Student: An arginine on one of the target's helices sits among the antibody's heavy-chain loops. What happens as the residues around it change? The target is a bacterial HTH araC/xylS-type domain-containing protein: MNISMTHLDLLENKQDIPILALGIQKEILYRILMGEQGHRLRHIVSIGSTSYRISQSIEWLKKNFNHSFSIHALAEQVNMSASSFHQHFKTMTSTTPLQFQKQLRLQEARRLMFEERLDAATASFQVGYESPSQFNREYARLFGLPPLQDISKLHDLSNI

The starting antibody Fv is: VH: EVQLLESGGGLVQPGGSLRLSCAVSGITISNESMNWVRQAPGKGLEWIGIIYRTGYAYYATWAKGRFTISRDNSKNTVYLQMNSLRAEDTAVYYCAREGIGYNGTDIIDLWGQGTLVTVSS VL: DIQMTQSPSSVSASVGDRVTITCQSSPSVSEGDISWYQQKPGKAPKLLIYENSNLESGVPSRFSGSGSGTDFTLTISSLQPEDFATYYCGGYSSYGIDATFGGGTKVEIK

The predicted pose of the binder on its target:
Amino acid sequence: MNISMTHLDLLENKQDIPILALGIQKEILYRILMGEQGHRLRHIVSIGSTSYRISQSIEWLKKNFNHSFSIHALAEQVNMSASSFHQHFKTMTSTTPLQFQKQLRLQEARRLMFEERLDAATASFQVGYESPSQFNREYARLFGLPPLQDISKLHDLSNI
Amino acid sequence: EVQLLESGGGLVQPGGSLRLSCAVSGITISNESMNWVRQAPGKGLEWIGIIYRTGYAYYATWAKGRFTISRDNSKNTVYLQMNSLRAEDTAVYYCAREGIGYNGTDIIDLWGQGTLVTVSS
Amino acid sequence: DIQMTQSPSSVSASVGDRVTITCQSSPSVSEGDISWYQQKPGKAPKLLIYENSNLESGVPSRFSGSGSGTDFTLTISSLQPEDFATYYCGGYSSYGIDATFGGGTKVEIK
């Protein structure tokens, strides 16, 4: 019944977890830096911290998900080795960088089809898919229904 | 520690029906997509269909109309209903999980033990 | 639909041999990506390699995969006694949701 709302909530919560963690870290940094232990925490929550670097990469992905990217280049962009980047990205997001990008693409495609009435092929192209069949399969795995049926169901639910 | 266990196979006459079960342990299937694949004796693997977490199912063209995939998330189980069975449906039937690869592609990553269905008079 | 053609259909080899198995799709599989499965007699298939070249956890490094588009290769660099099995490639249709598998390659003791 609320399949579409549950999916959106889960993906938004999953995508938001690193951002919320960064916000909490900034609050912790401020409060501890004003205390006696500030020098120790500055190392942890500094601009160069691992959590901050991963959050930077997430912000980049949110702005650039419709383009292909090199994981090595993204790791270098945030001053991390590829292996450290993979490990910490997975820890913070529960996904790989490419899985995360595909979730962003699929969520935006769903928005384009639902809110802007784009057909599935056009939406898939706009978010960076090269193959409509790949888009349809990955969409169905993520949302549980192929694009047309999912959007039809979402319209039915939203008229309530 | 995730395990898939098929059951319900056996001998059935042509034209008969049979329901196979795939009991899953170690994970909750409510967010999983599950495949059915069969293998005739001495032959290769043949995909039957997939069921998504919503209960929506896709089938190979040859399976449509005779085979139905369903799920019961409260029992952590997926089913394959087979009707109008023929001798060529004699096979080991596997359930298999649809996973996601490092690059975000779909993969069939985990297989059950299989259950044998023999269609013979 | 996609046809996946494996060659050879069987190979007779000795422990320590290098074994190469090919899989060709016509037309291209979705993403140009395939998986490789090992199946021993009386057992279920087991995932070895996914996304062409990524080893599944617990799979020995003597297994490797390569290829893209329509042509794919599984290599066993030094065959071990436990590697005598049938190997399948598998991929997804470029036109729909369907999964499809190659016909298999049986690796036997010479």

Tutor: All structures and binding outcomes here are computed predictions, not measurements. Your arginine is R141. Target residues have no prefix, H: and L: mark the heavy and light chains, and numbering is sequential along each. At the start, H:D106 forms salt bridges with R141 and R137. The best design so far is the template for each trial.

Student: What does L:S30L do in CDR-L1?

Tutor: Predicted affinity rises, and this becomes the template. Neither the serine nor the more hydrophobic leucine holds a steady target contact here, so the contacts leave the gain unexplained.

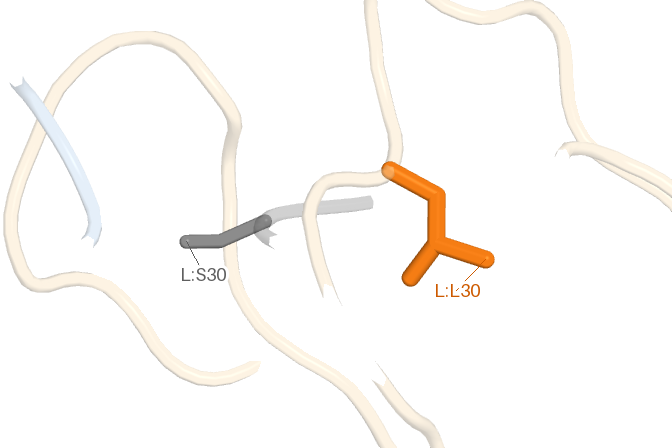
L:S30L, with the old binder overlaid on the new pose, has its old side chain in gray and new one in orange; target residues, blue in close-ups, are too distant to draw. Dashes in these pictures mark polar contacts in a single prediction; the discussion ignores those that don't recur across predictions.

Student: And L:D33Y, in the same loop?

Tutor: Computed binding goes down sharply, so the aspartate stays. Neither residue steadily touches the target, but the pose shifts. H:G101 and H:Y102 lose backbone hydrogen bonds to Q99 and T96, although H:E98 gains a salt bridge with R137. Trading a small acid for a bulky ring may disturb docking indirectly.

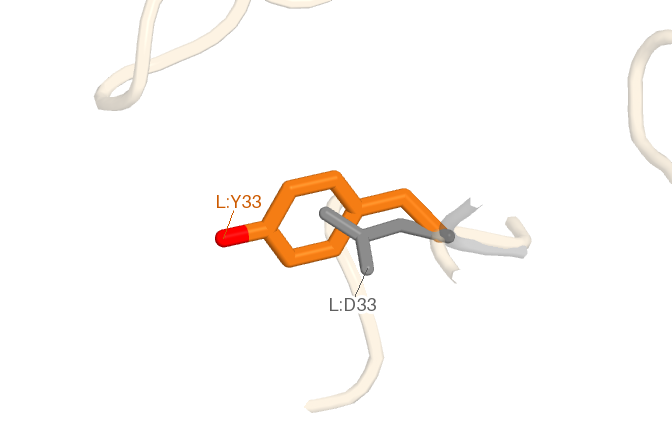
L:D33Y, with the old binder overlaid on the new pose and no target residue close enough to draw.

Student: What about H:I100V + L:S94A + L:Y95F?

Tutor: Predicted affinity is about the same, and the template stands. Valine packs against Q99 and R141 as isoleucine does. L:A94 keeps the hydrogen bond to S133, which uses its backbone and needs no serine hydroxyl. Either ring at L:95 only grazes S133.

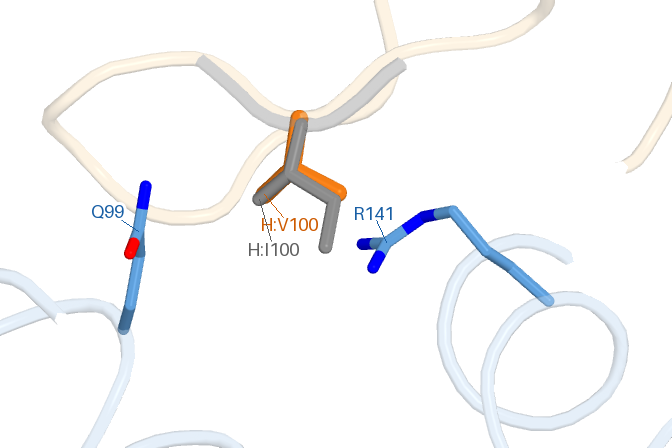
H:I100V with target residues Q99 and R141.

Student: How does H:Y56H + H:G104R + L:G96E fare?

Tutor: It is far less likely to bind, by the model, and is dropped. In the template, H:Y56 lies against L145, P146 and Q149, while the backbones of H:G104 and L:G96 bond to R141 and R137. Long charged side chains might crowd those close approaches, but the variant has no reliable pose, and no single substitution can be blamed.

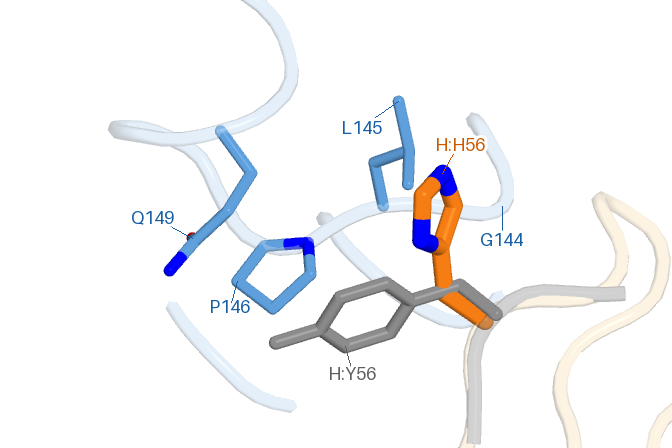
H:Y56H, overlaid on the earlier pose, with G144, L145, P146 and Q149.

Student: And H:Y52K + L:Y92I + L:S94R?

Tutor: Predicted affinity falls steeply, leaving the template unchanged. No dependable pose emerges. The template's H:Y52 rests on A140, R141 and G144, L:Y92 rests on R137, and L:S94 bonds to S133. Removing two rings while adding positive charges near arginines is plausibly a poor match.

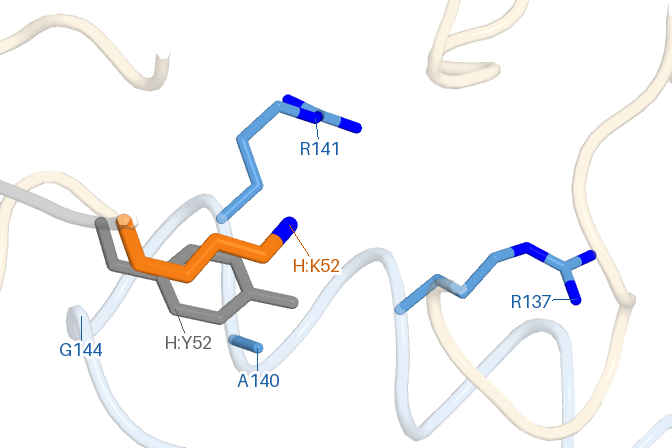
H:Y52K, overlaid on the earlier pose, with R137, A140, R141 and G144.

Student: What happens with H:S33N in CDR-H1?

Tutor: It is expected to hurt greatly, so serine remains. That serine only brushes R141, yet with asparagine the antibody cannot be placed confidently. There may be too little room for the larger amide.

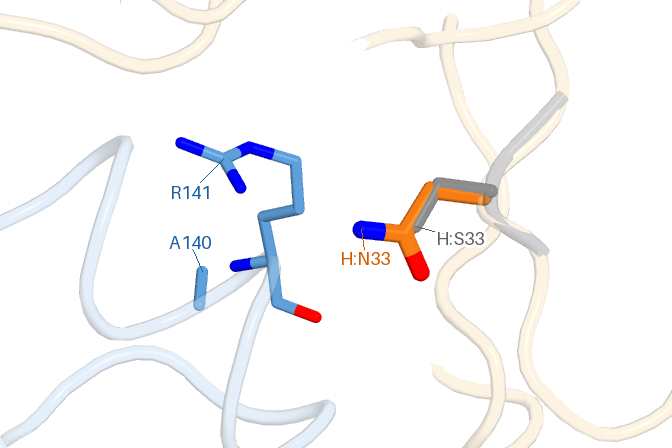
H:S33N, overlaid on the earlier pose, with A140 and R141.

Student: What about H:R53H + H:I100V + L:Y95S?

Tutor: Computed binding goes up, and all three enter the template. In CDR-H2, H:R53 bonds to the backbone of L142 and leans on F143. Histidine bonds to the backbones of both R141 and L142 and leans on G144. H:V100 preserves its packing, while L:S95 gives up a faint touch on S133. The compact, mostly neutral histidine may suit this positively charged region, though the trial does not isolate it.

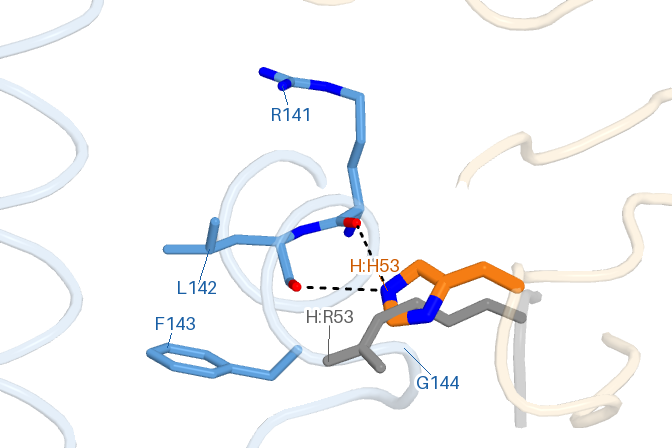
H:R53H with R141, L142, F143 and G144.

Student: And H:V100Q + H:T105K + H:D106W in CDR-H3?

Tutor: Predicted affinity falls, and none is kept. Tryptophan still packs against R141 but cannot replace the aspartate's salt bridge. H:Q100 exchanges packing for a hydrogen bond to Q99, and H:K105 only skims K102 and Q134. H:E98 picks up a salt bridge with R141, but a more positive loop may still fit this basic patch less well.

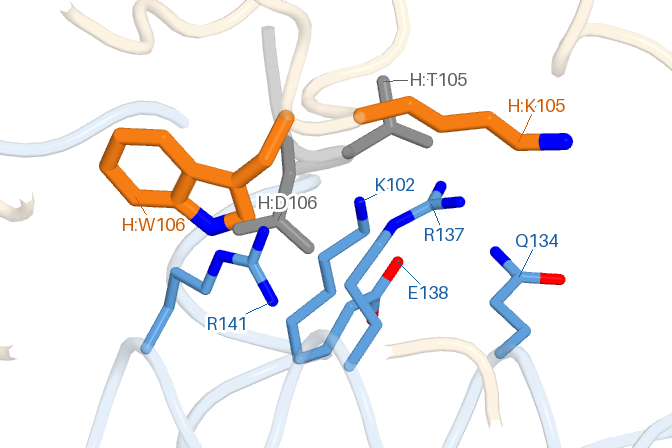
H:D106W + H:T105K with K102, Q134, R137, E138 and R141.

Student: How does H:T54A + H:G104L + L:S93N do?

Tutor: By the model, it is much less likely to bind, so the template holds. Alanine lacks the hydroxyl with which H:T54 bonds to the G144 backbone, and the other two substitutions alter residues whose backbones bond to R141 and R137. With no trustworthy pose, the cause is uncertain. Both trials replacing H:G104 fare badly, which suggests a need for glycine without proving it.

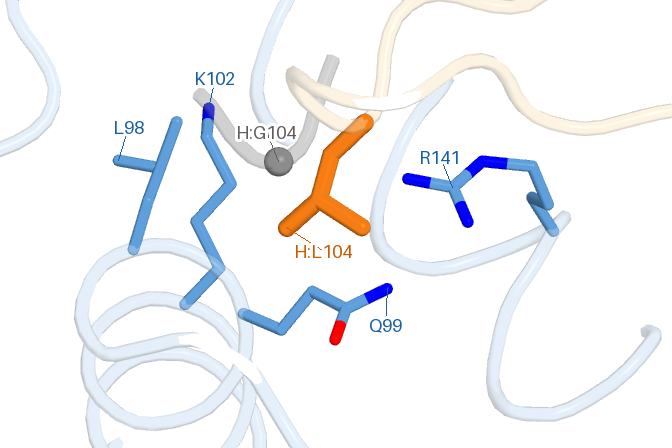
H:G104L with L98, Q99, K102 and R141.

Student: What does L:D33Y do on the current template?

Tutor: Computed binding again goes down sharply, and it is discarded. The tyrosine finds no steady contact and the pose moves, pulling H:Y52 and H:H53 off G144 and breaking the histidine's bond to L142. New contacts elsewhere apparently do not compensate.

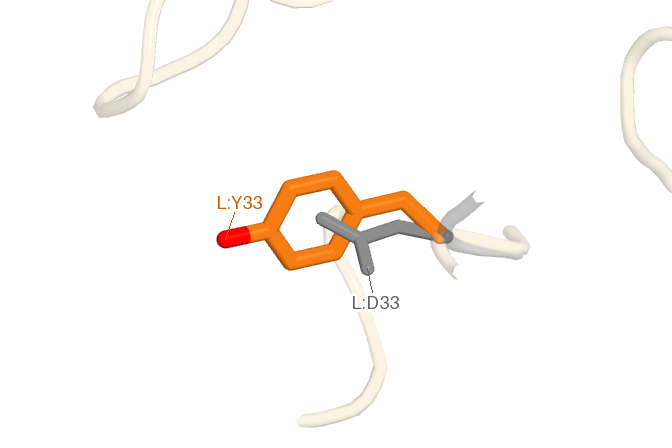
L:D33Y, with the old binder superimposed on the new pose and no target residue within drawing range.

Student: And H:G99Y in CDR-H3?

Tutor: That is expected to hurt, so glycine stays. It lightly touches R141, whereas tyrosine has no stable partner. L:E31 loses hydrogen bonds to S131 and S133, and L:S93 loses its bond to R137, although H:D106 and L:D33 gain salt bridges with that arginine. The added bulk may rearrange neighboring loops.

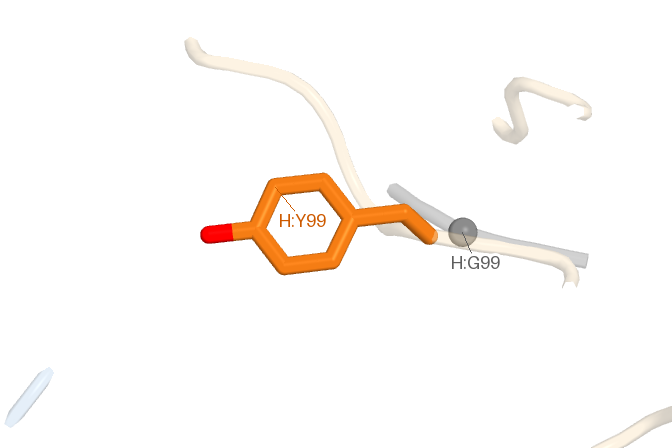
H:G99Y, with the old binder overlaid on the new pose and no target residue near enough to draw.

Student: What about H:E98P + H:N103R + L:Y92F?

Tutor: Predicted affinity falls a long way, and the template is retained. H:N103 packs against L98 and bonds through its backbone to K102, while arginine merely grazes L98. H:P98 gains packing on R141 as H:V100 loses it, and H:Y102 lets go of T96. L:F92 still meets R137, so a distorted CDR-H3 seems the likelier cause.

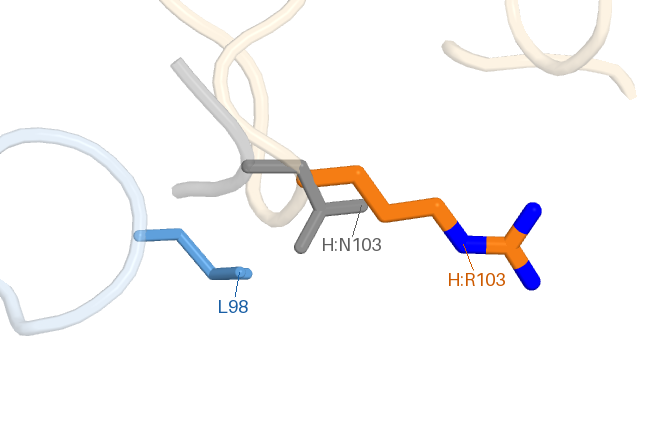
H:N103R with target residue L98.

Student: And H:Y102D + H:T105F + L:I97M?

Tutor: This combination is more likely to bind, by the model, and becomes the template. H:D102 gives up the tyrosine's packing on I71, H86 and T96 but keeps the backbone bond to T96. H:F105 settles against Q134, which threonine only brushes. The flexible L:M97 extends its packing beyond R137 to N136 and P146, and H:D106 trades packing on R137 for a salt bridge. These gains may outweigh the lost ring, but the credit cannot be divided.

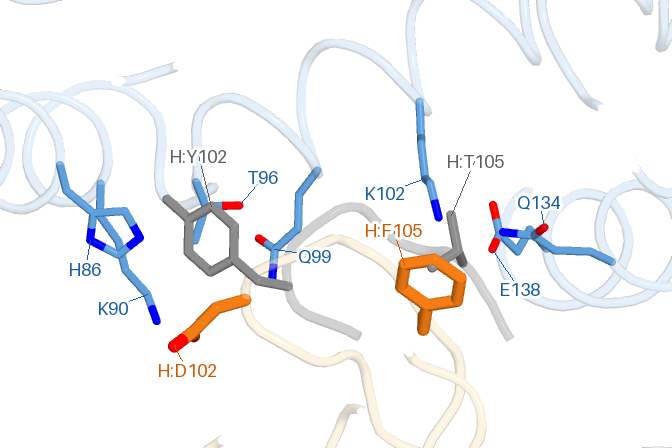
H:Y102D + H:T105F with H86, K90, T96, Q99, K102, Q134 and E138.

Student: What does L:G96S do in CDR-L3?

Tutor: Computed binding is essentially unchanged, so glycine remains. Serine replaces glancing contacts at S133 and R137 with a backbone hydrogen bond to R137, showing that an added bond need not improve a prediction.

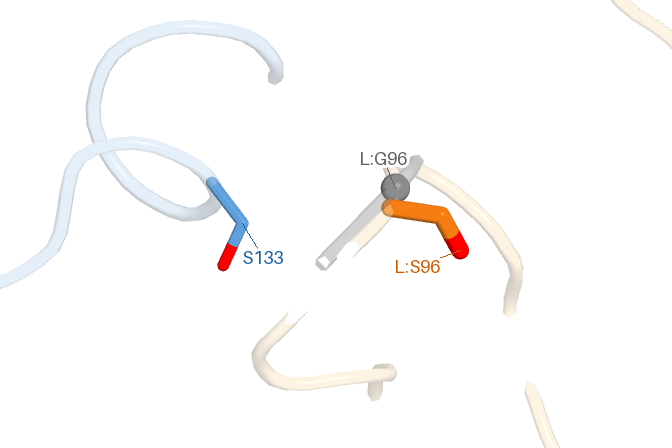
L:G96S with target residue S133.

Student: Which design is best overall?

Tutor: The one carrying H:R53H + H:I100V + H:Y102D + H:T105F + L:S30L + L:Y95S + L:I97M. Its modelled interface is confident, and its predicted affinity is far above that of the start: VH: EVQLLESGGGLVQPGGSLRLSCAVSGITISNESMNWVRQAPGKGLEWIGIIYHTGYAYYATWAKGRFTISRDNSKNTVYLQMNSLRAEDTAVYYCAREGVGDNGFDIIDLWGQGTLVTVSS VL: DIQMTQSPSSVSASVGDRVTITCQSSPSVLEGDISWYQQKPGKAPKLLIYENSNLESGVPSRFSGSGSGTDFTLTISSLQPEDFATYYCGGYSSSGMDATFGGGTKVEIK

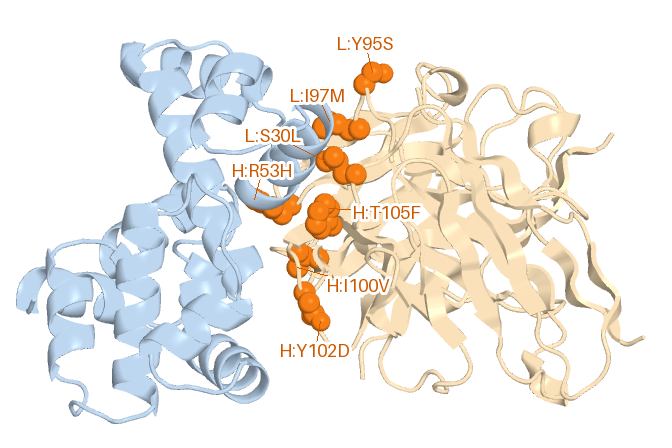
The whole final complex, with the target pale blue, the binder pale orange and side chains that differ from the start as orange spheres.

Student: So what does this target want from a binder?

Tutor: The predictions favor acids and aromatic rings around R137 and R141. In the final design, H:D106 forms salt bridges with both and L:D33 with R137, while H:Y52 and L:Y92 pack against them. Along L142 to P146, they favor hydrogen-bonding side chains at H:53 and H:54, with tyrosine at H:56. Hydrophobic L:L30, H:F105 and L:M97 cover the patch around Q134 and N136, and CDR-H3 uses its backbone to hold T96, Q99 and K102.

They also favor keeping H:S33, H:G99 and probably H:G104 small, and avoiding tyrosine at L:33. Added positive charge looks unfavorable too, although that inference rests entirely on combined substitutions.